# Nanobody replacements against an OmpR/PhoB-type domain

The surface this nanobody covers is mostly helical, with nonpolar side chains lying between an arginine and a pair of glutamates. It belongs to an OmpR/PhoB-type domain-containing protein from Actinomycetota, and the sequence shown may be just one domain of that protein. Every structure and binding outcome here is computed, and none is measured.

Target sequence: MESASTPPAQWPTLSQTDCGVLRVLLSQHGRIISRDTIQRMAGLDSVSTRRVDAAIVVLRRILGADAVTTVRRRGWMLADDAVPATEELLAHQIETVK

Starting nanobody: QVQLVESGGGLVQAGGSLRLSCAASGSIFNILAMGWYRQAPGKERELVAAIIFISLIKYADSVKGRFTISRDNAKNTVYLQMNSLKPEDTAVYYCNFLIDTGASRGITFENYWGKGTPVTVSS

Predicted structure:
Amino acid sequence: MESASTPPAQWPTLSQTDCGVLRVLLSQHGRIISRDTIQRMAGLDSVSTRRVDAAIVVLRRILGADAVTTVRRRGWMLADDAVPATEELLAHQIETVK
Amino acid sequence: QVQLVESGGGLVQAGGSLRLSCAASGSIFNILAMGWYRQAPGKERELVAAIIFISLIKYADSVKGRFTISRDNAKNTVYLQMNSLKPEDTAVYYCNFLIDTGASRGITFENYWGKGTPVTVSS
């Protein structure tokens, strides 16, 4: 698999699913959010809960392995020091959607 | 329904200051961004300043160092402190809120705009 370690010229475009999961993690920064809650808040109720897990993998590749903390049996949390980069990444998605 | 109430515009001499306020009321789920735009006669509406998400702040180059955007989250209110005003700042100033709809995939939001508050900076 190609490594995500190459410096990007700009932020990538995220899929709708990945973007929605990241939006939820940011809106709940500093809090542990369960898989089921992320699924509901990201509008993914009609798909497998494993789509959330796949989004987490993508987000870690872009933002770094430590950007999203897994808390066993509880869910995930956006790391506090990942908030600024997350804001820039999401702001980029809003600019391109218009 | 969300309603925006603006205040603080008016007539001021060059070098003076004004403080704009914009409060949002109604059914507000999650605010993604708060900001100020302006439109001078015959020109396109342009961004002046915005607070995006939590702490991401952007300013137009023409106002950096003179204008300061701030907010009071408990009141759903955004402010624009405008110092060292120039005649070129003359415009109608609009507040803008991007509010998360919460219902769908990706990032979905509605734009809410104030009615606009005129600012005139005289020589």

Residues are numbered sequentially along each chain, not by an antibody scheme. At the start, the binder's CDR2 loop lies against target L26, H29 and the stretch from E87 to I94, while CDR3 reaches target Q16, C19, R23, L44, S46, L90 and I94. Every replacement is in the binder, and each variant is built on and compared with the running best, initially the starting design.

## F53K, S104Y, G106W, I107Y

Q: Binder F53 rests on target L26, E87, L90, A91 and I94, and I107 on target C19, R23, L90 and I94. The backbone of binder G106 hydrogen-bonds to target Q16 and R23, while S104 grazes target R23, A42 and G43. What follows from lysine at 53 and aromatics at the other positions?

A: Predicted affinity is far lower, and no reliable pose emerges. A charge on a nonpolar patch and crowding in CDR3 are both plausible causes.

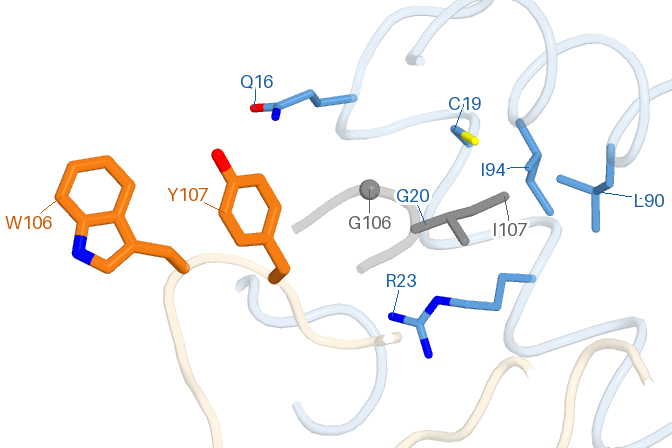
G106W and I107Y, laid onto the earlier pose near target Q16, R23 and L90, with old side chains gray, new ones orange and target residues blue. Only one of the repeated predictions is pictured each time, with dashes for its possible hydrogen bonds; the discussion ignores those that don't recur across predictions.

## F53N, L56R, D100E, S104D

Q: Besides F53 and S104, this variant changes binder L56, which lies against target E87 and E88, and D100, which forms a salt bridge with target R23. How does this more polar set fare?

A: It is expected to be a much weaker binder, with no dependable placement. Although the new charges look complementary to the target's, asparagine probably cannot replace the broad nonpolar face of F53. The individual effects remain unknown.

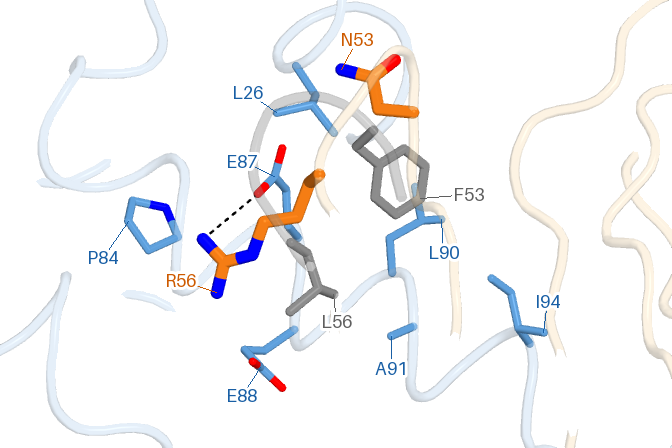
F53N and L56R beside target L26, E87, E88 and L90.

## N30H, L56Q, R105G, I107F

Q: Binder N30 brushes target S27, and R105 leans on target Q16 and L44 while hydrogen-bonding to S46. What happens when both change along with the packing residues L56 and I107?

A: The variant comes out far behind in the prediction, and its position on the target is uncertain. Glycine removes the side chain at 105 and may loosen the loop, but no single replacement can be blamed.

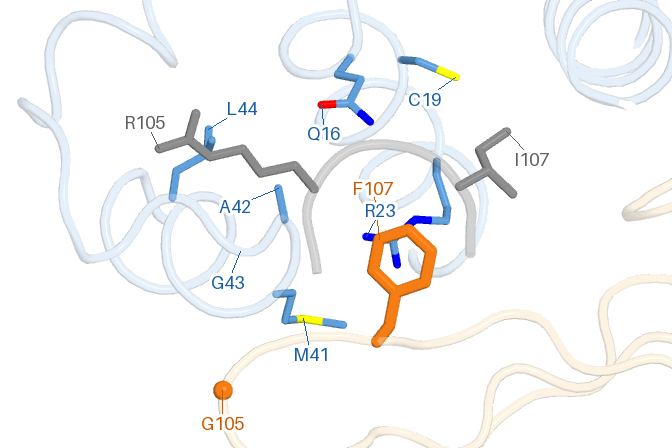
I107F and R105G, overlaid on the earlier pose near target Q16, C19, R23 and L44.

## S55H, S104L, I107Y

Q: Binder S55 hydrogen-bonds to target E87 through both backbone and side chain. What is the effect of enlarging it, the peripheral S104 and the well-packed I107?

A: The set is expected to hurt greatly. The pose shifts: H55 keeps only the backbone bond, L104 finds no lasting contact, and Y107 merely skims target R23. Binder L98 gains target I94, but R105 loses target L44 and G106 its bond with target Q16. Tyrosine's hydroxyl may suit the nonpolar site poorly, though the other replacements could contribute.

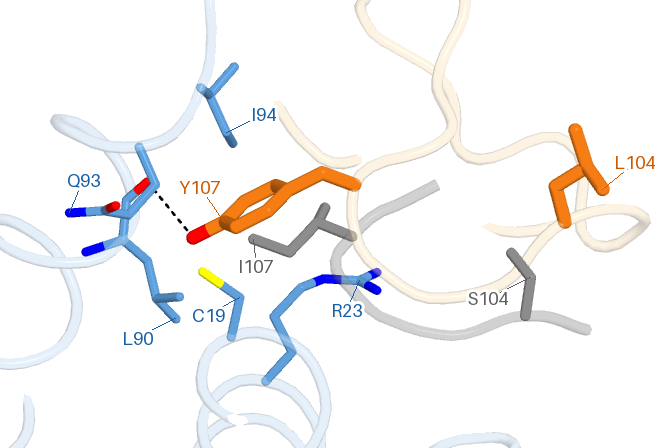
I107Y and S104L near target C19, R23, L90 and I94.

## I54V

Q: Binder I54 packs against target L26 and H29, and its backbone bonds to target E87. Does one carbon fewer matter?

A: Predicted affinity is lower, so isoleucine stays. Valine keeps the same partners, so the contacts alone do not explain the drop. The shorter side chain may fill the space less snugly.

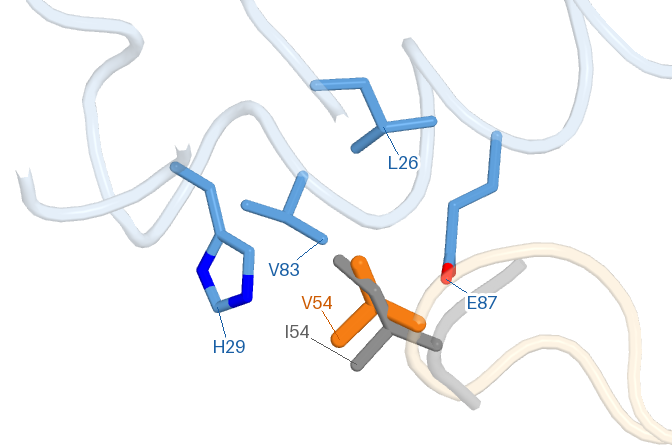
I54V beside target L26, H29 and E87.

## L56V, G106A, F109Y

Q: Binder L56 touches target E87 and E88, G106 bonds to target Q16 and R23, and F109 rests on target I94. What do three conservative replacements do?

A: A much weaker binder is expected, and the prediction settles on no clear pose. Even a methyl group at 106 might disturb a tight turn, although the changes at 56 and 109 are not ruled out.

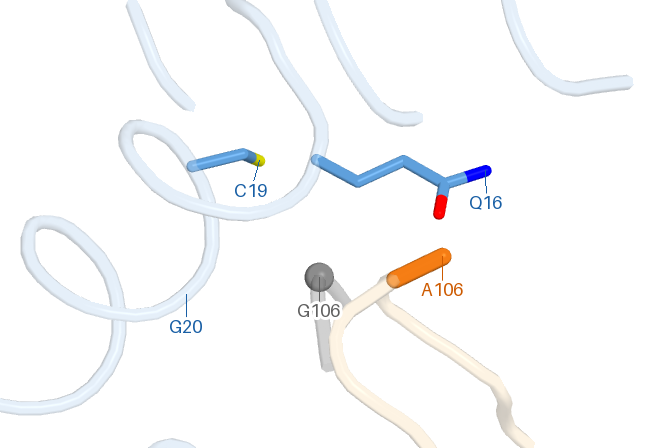
G106A near target Q16, C19 and G20.

## G106V

Q: Binder G106 meets target Q16 and R23 through its backbone. What happens when it alone gains a branched side chain?

A: The variant falls far behind in the prediction. V106 packs against target Q16, but the position's hydrogen bonds vanish and binder I107 loses target L90, despite a new backbone bond between binder R105 and target A42. Glycine probably permits a close approach or loop shape that larger residues obstruct, which also fits the alanine and tryptophan variants.

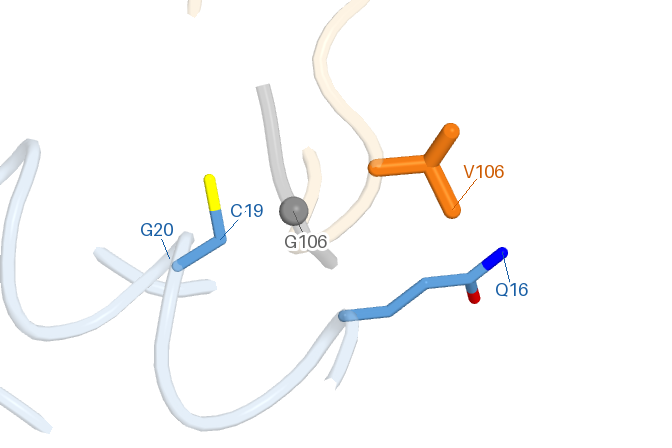
G106V next to target Q16, C19 and G20.

## I52L, F53S, I54G, F109W

Q: Binder I52 lightly touches target E87 and A91. Its neighbors F53 and I54 both cover target L26, and F109 sits on target I94. How does this reshaping of CDR2 and CDR3 turn out?

A: Predicted affinity is much lower, with no trustworthy pose. Serine and glycine strip away much of CDR2's nonpolar surface, a likely cause that would mask any effect of L52 or W109.

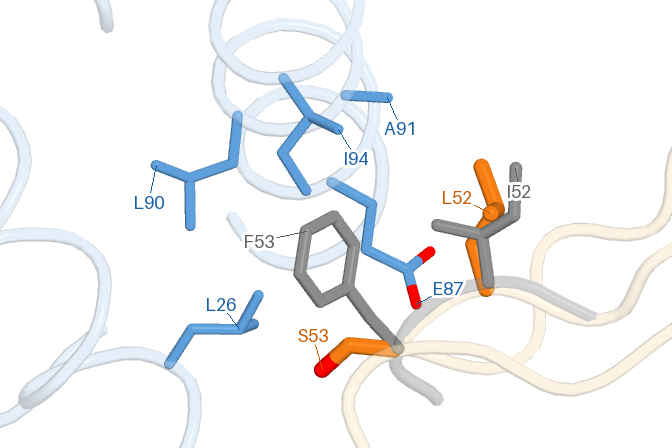
F53S and I52L, placed on the earlier pose by target L26, E87, A91 and I94.

## L56R, D100W, G102I

Q: Binder L56 lies on target E87 and E88, D100 pairs with target R23, and G102 has no regular partner. What comes of larger side chains at all three?

A: Together they are expected to hurt badly, and the complex cannot be placed reliably. Tryptophan gives up the salt bridge, and isoleucine may constrain the loop. Any attraction between R56 and the target's glutamates appears insufficient to compensate.

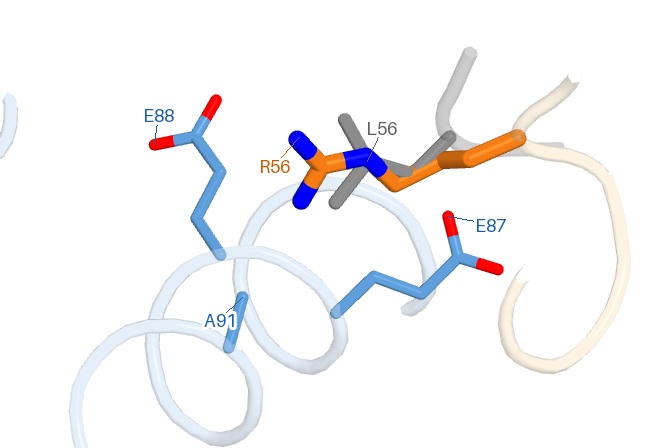
L56R near target E87, E88 and A91.

## I52L

Q: Binder I52 makes only glancing contact with target E87 and A91. Does moving its branch point, with nothing else changed, make a difference?

A: Predicted affinity is higher, and this becomes the running best. L52 touches the same residues just as lightly, while binder R105 gains a backbone bond with target A42. That bond also appeared with G106V, so the contacts offer no clear explanation. Leucine may let CDR2 settle more comfortably.

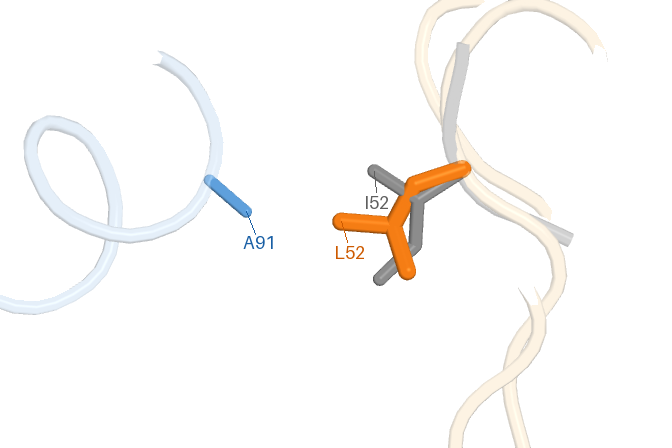
I52L beside target A91.

## R105E, I107F, F109Y

Q: Binder R105 now hydrogen-bonds to target A42, G43 and S46 and leans on L44. Binder I107 covers target C19, R23, L90 and I94, and F109 also meets I94. What follows from a charge reversal and two aromatic replacements?

A: The variant comes out ahead in the prediction, and all three are carried forward. F107 keeps the old packing partners and adds a backbone bond to target Q16. The backbone of E105 bonds to target Q16 and G43, and Y109 stays on target I94. Elsewhere, binder Y37 bonds to the backbone of target T96, L52 reaches target V97 and L98 meets target I94. Binder S104 and G106 lose bonds to target R23 and Q16, respectively.

A fuller fit at 107 and a wider hold on the target's C-terminal tail may explain the gain. I107F and F109Y each appeared earlier in poorly rated sets, so a group's outcome is no verdict on each member.

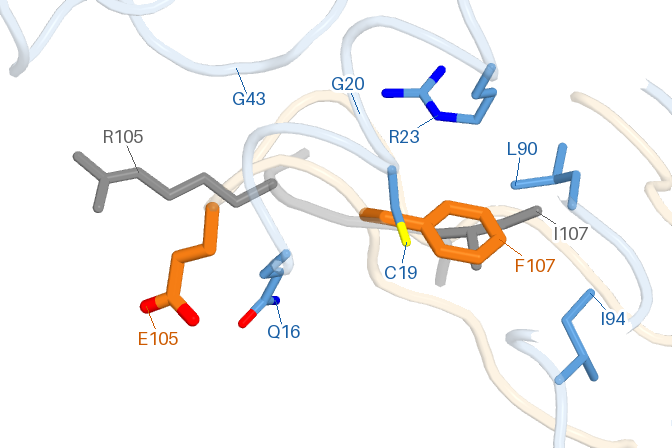
I107F and R105E among target Q16, C19, R23, G43 and L90.

## F53L, K58G, F107S

Q: Binder F53 and F107 both press on target L90 and I94, and K58 forms a salt bridge with target E88. What if all three shrink?

A: The result is expected to be a far weaker binder, with no well-defined pose. Removing both rings and a charge pair probably weakens the hold of both loops at once.

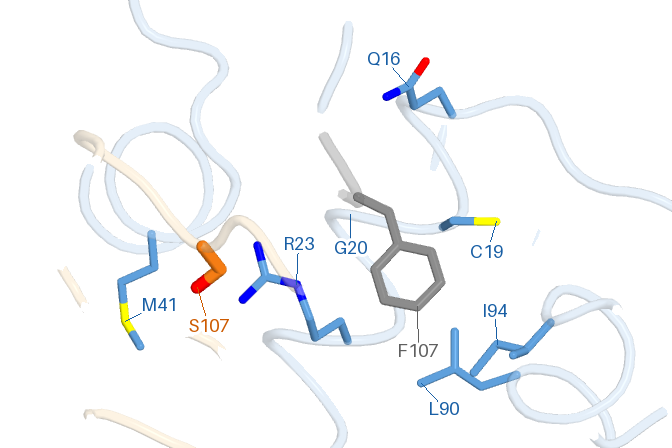
F107S, superimposed on the earlier pose near target C19, R23, L90 and I94.

## I31V

Q: Binder I31, in CDR1, has no persistent contact with the target. What does shortening it do?

A: Predicted affinity is essentially unchanged, and the running best keeps isoleucine. V31 also stays clear of the target, which is probably why the lost carbon matters less here than at 54.

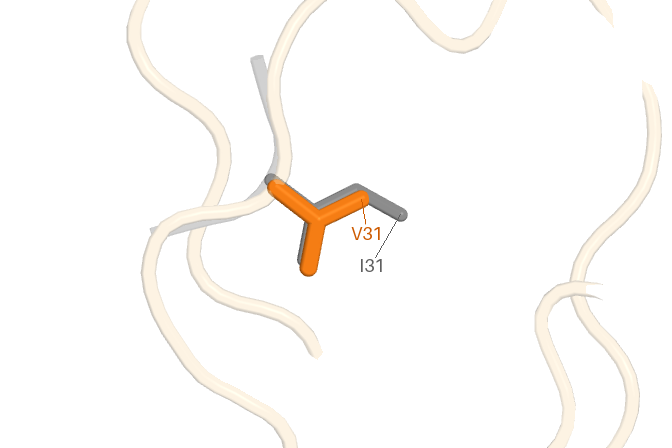
I31V, with no target residue near enough to be drawn.

## L98Q, F107I, Y109W

Q: Binder L98, F107 and Y109 all gather on target I94. How does the design respond to glutamine at 98, the original isoleucine at 107 and tryptophan at 109?

A: It lands far behind in the prediction and has no credible pose. Isoleucine at 107 was compatible with the starting interface, so the polar Q98, the bulky W109 or the combination may be disrupting this cluster.

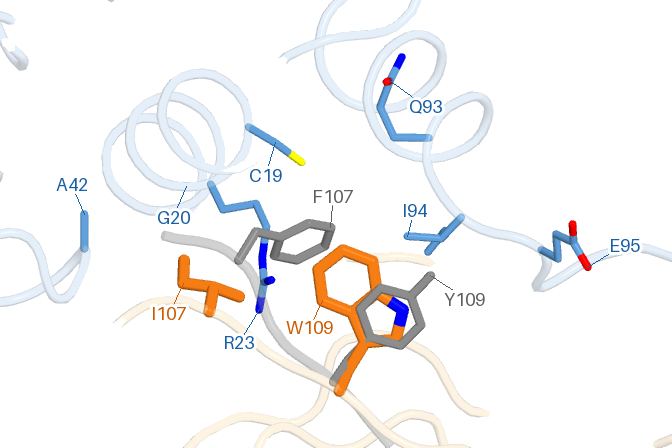
F107I and Y109W near target C19, R23, I94 and E95.

## A33G, I54R, L98V

Q: Binder A33 has no steady partner, I54 lies against target L26 and H29, and L98 rests on target I94. What results from arginine at 54 and smaller residues at the other two?

A: Predicted affinity is far lower. R54 keeps its backbone bond to target E87 and both touches and hydrogen-bonds to H29, but leaves L26. G33 stays out of contact and V98 remains on target I94. Binder Y109 and N111 gain target E95 and T96, respectively, while E105 and G106 lose bonds to target Q16 and R23. As with I54V, poorer nonpolar filling at 54 is a plausible cause, though it is not isolated here.

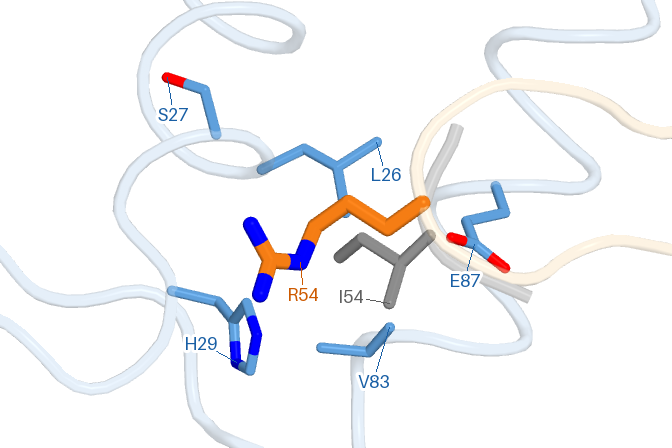
I54R beside target L26, H29 and E87.

## N96I, L98V, I99L, A103G

Q: Binder N96 and I99 make no lasting target contact, L98 sits on target I94, and A103 grazes target R40 and G43. How do these CDR3 replacements fare?

A: They are expected to help, and all four enter the running best. Binder I96 packs against target T96, and V98 lightly touches target I94, T96 and V97. L99 still has no partner, and G103 skims target A42 and G43. Binder L32 gains target I94, A33 gains target V97, and Y109 bonds to the backbone of target E95. Backbone bonds from binder E105 to target Q16, and from G106 to target R23 and A42, disappear. Better packing around the target's tail may outweigh those losses, but the credit belongs to the set.

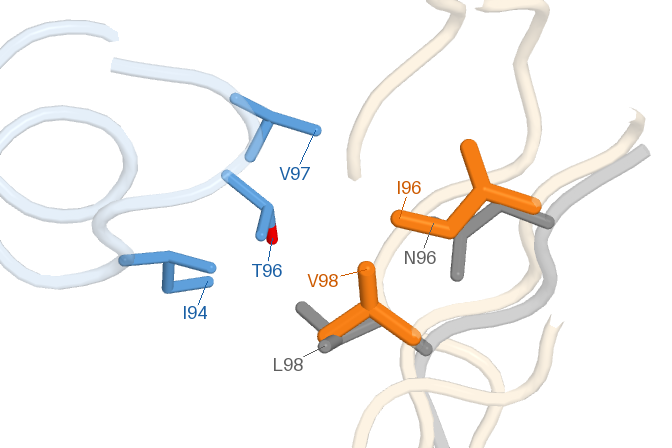
L98V and N96I alongside target I94, T96 and V97.

## F53D

Q: Binder F53 still covers target L26, E87, L90, A91 and I94. What does aspartate alone do here?

A: A much weaker binder is expected, with no convincing pose. Aspartate removes the ring and would put a negative charge on a nonpolar patch beside target E87. The variants carrying lysine, asparagine, serine or leucine here are consistent with a need for a large hydrophobic ring, though each had other changes.

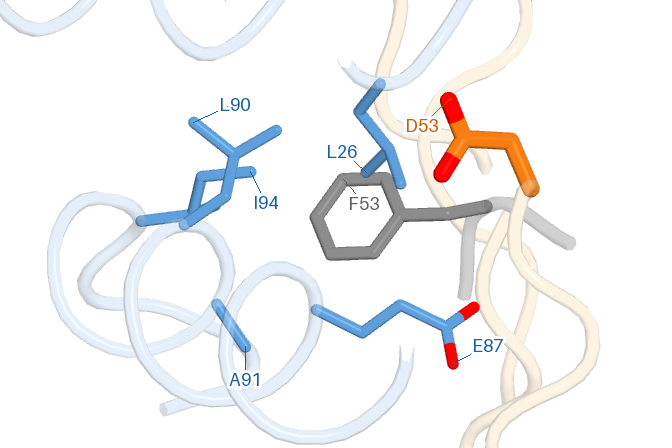
F53D, laid onto the earlier pose among target L26, E87, L90, A91 and I94.

## The resulting design and the target's preferences

The best design overall carries I52L, N96I, L98V, I99L, A103G, R105E, I107F and F109Y. Its predicted affinity is far higher than the starting nanobody's, and its interface is modelled with confidence.

Final sequence: QVQLVESGGGLVQAGGSLRLSCAASGSIFNILAMGWYRQAPGKERELVAAILFISLIKYADSVKGRFTISRDNAKNTVYLQMNSLKPEDTAVYYCIFVLDTGGSEGFTYENYWGKGTPVTVSS

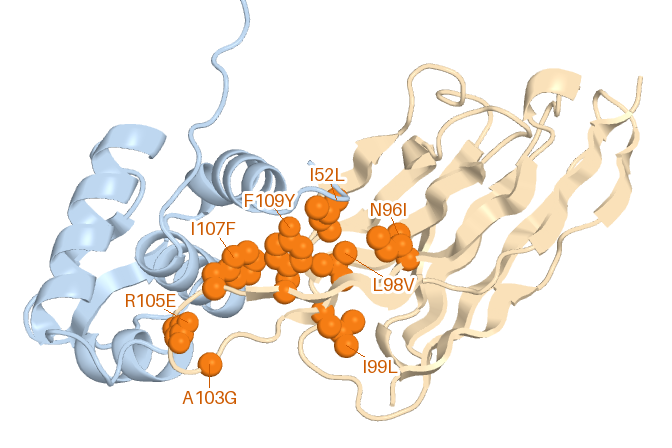
The whole final complex, with the target pale blue, the binder pale orange and side chains that differ from the start as orange spheres.

The predictions favor a hydrophobic center: binder F53 over target L26, L90, A91 and I94, with I54 against target L26 and H29, and phenylalanine at 107 across target C19, R23, L90 and I94. Around it, the best design keeps polar partners, pairing binder S55 with target E87, K58 with target E88 and D100 with target R23, although none of these is tested alone.

The predictions also favor leucine at binder 52 and a design that embraces the target's tail. Binder A33 and L52 meet target V97, Y37, I96 and N111 meet target T96, and Y109 spans target I94 and E95.

They disfavor a small charged residue at binder 53, a shorter side chain at 54 and the replacement of glycine at 106. Variants with tyrosine or serine at 107, or any change to L56, also fare poorly in the predictions, though always alongside other replacements.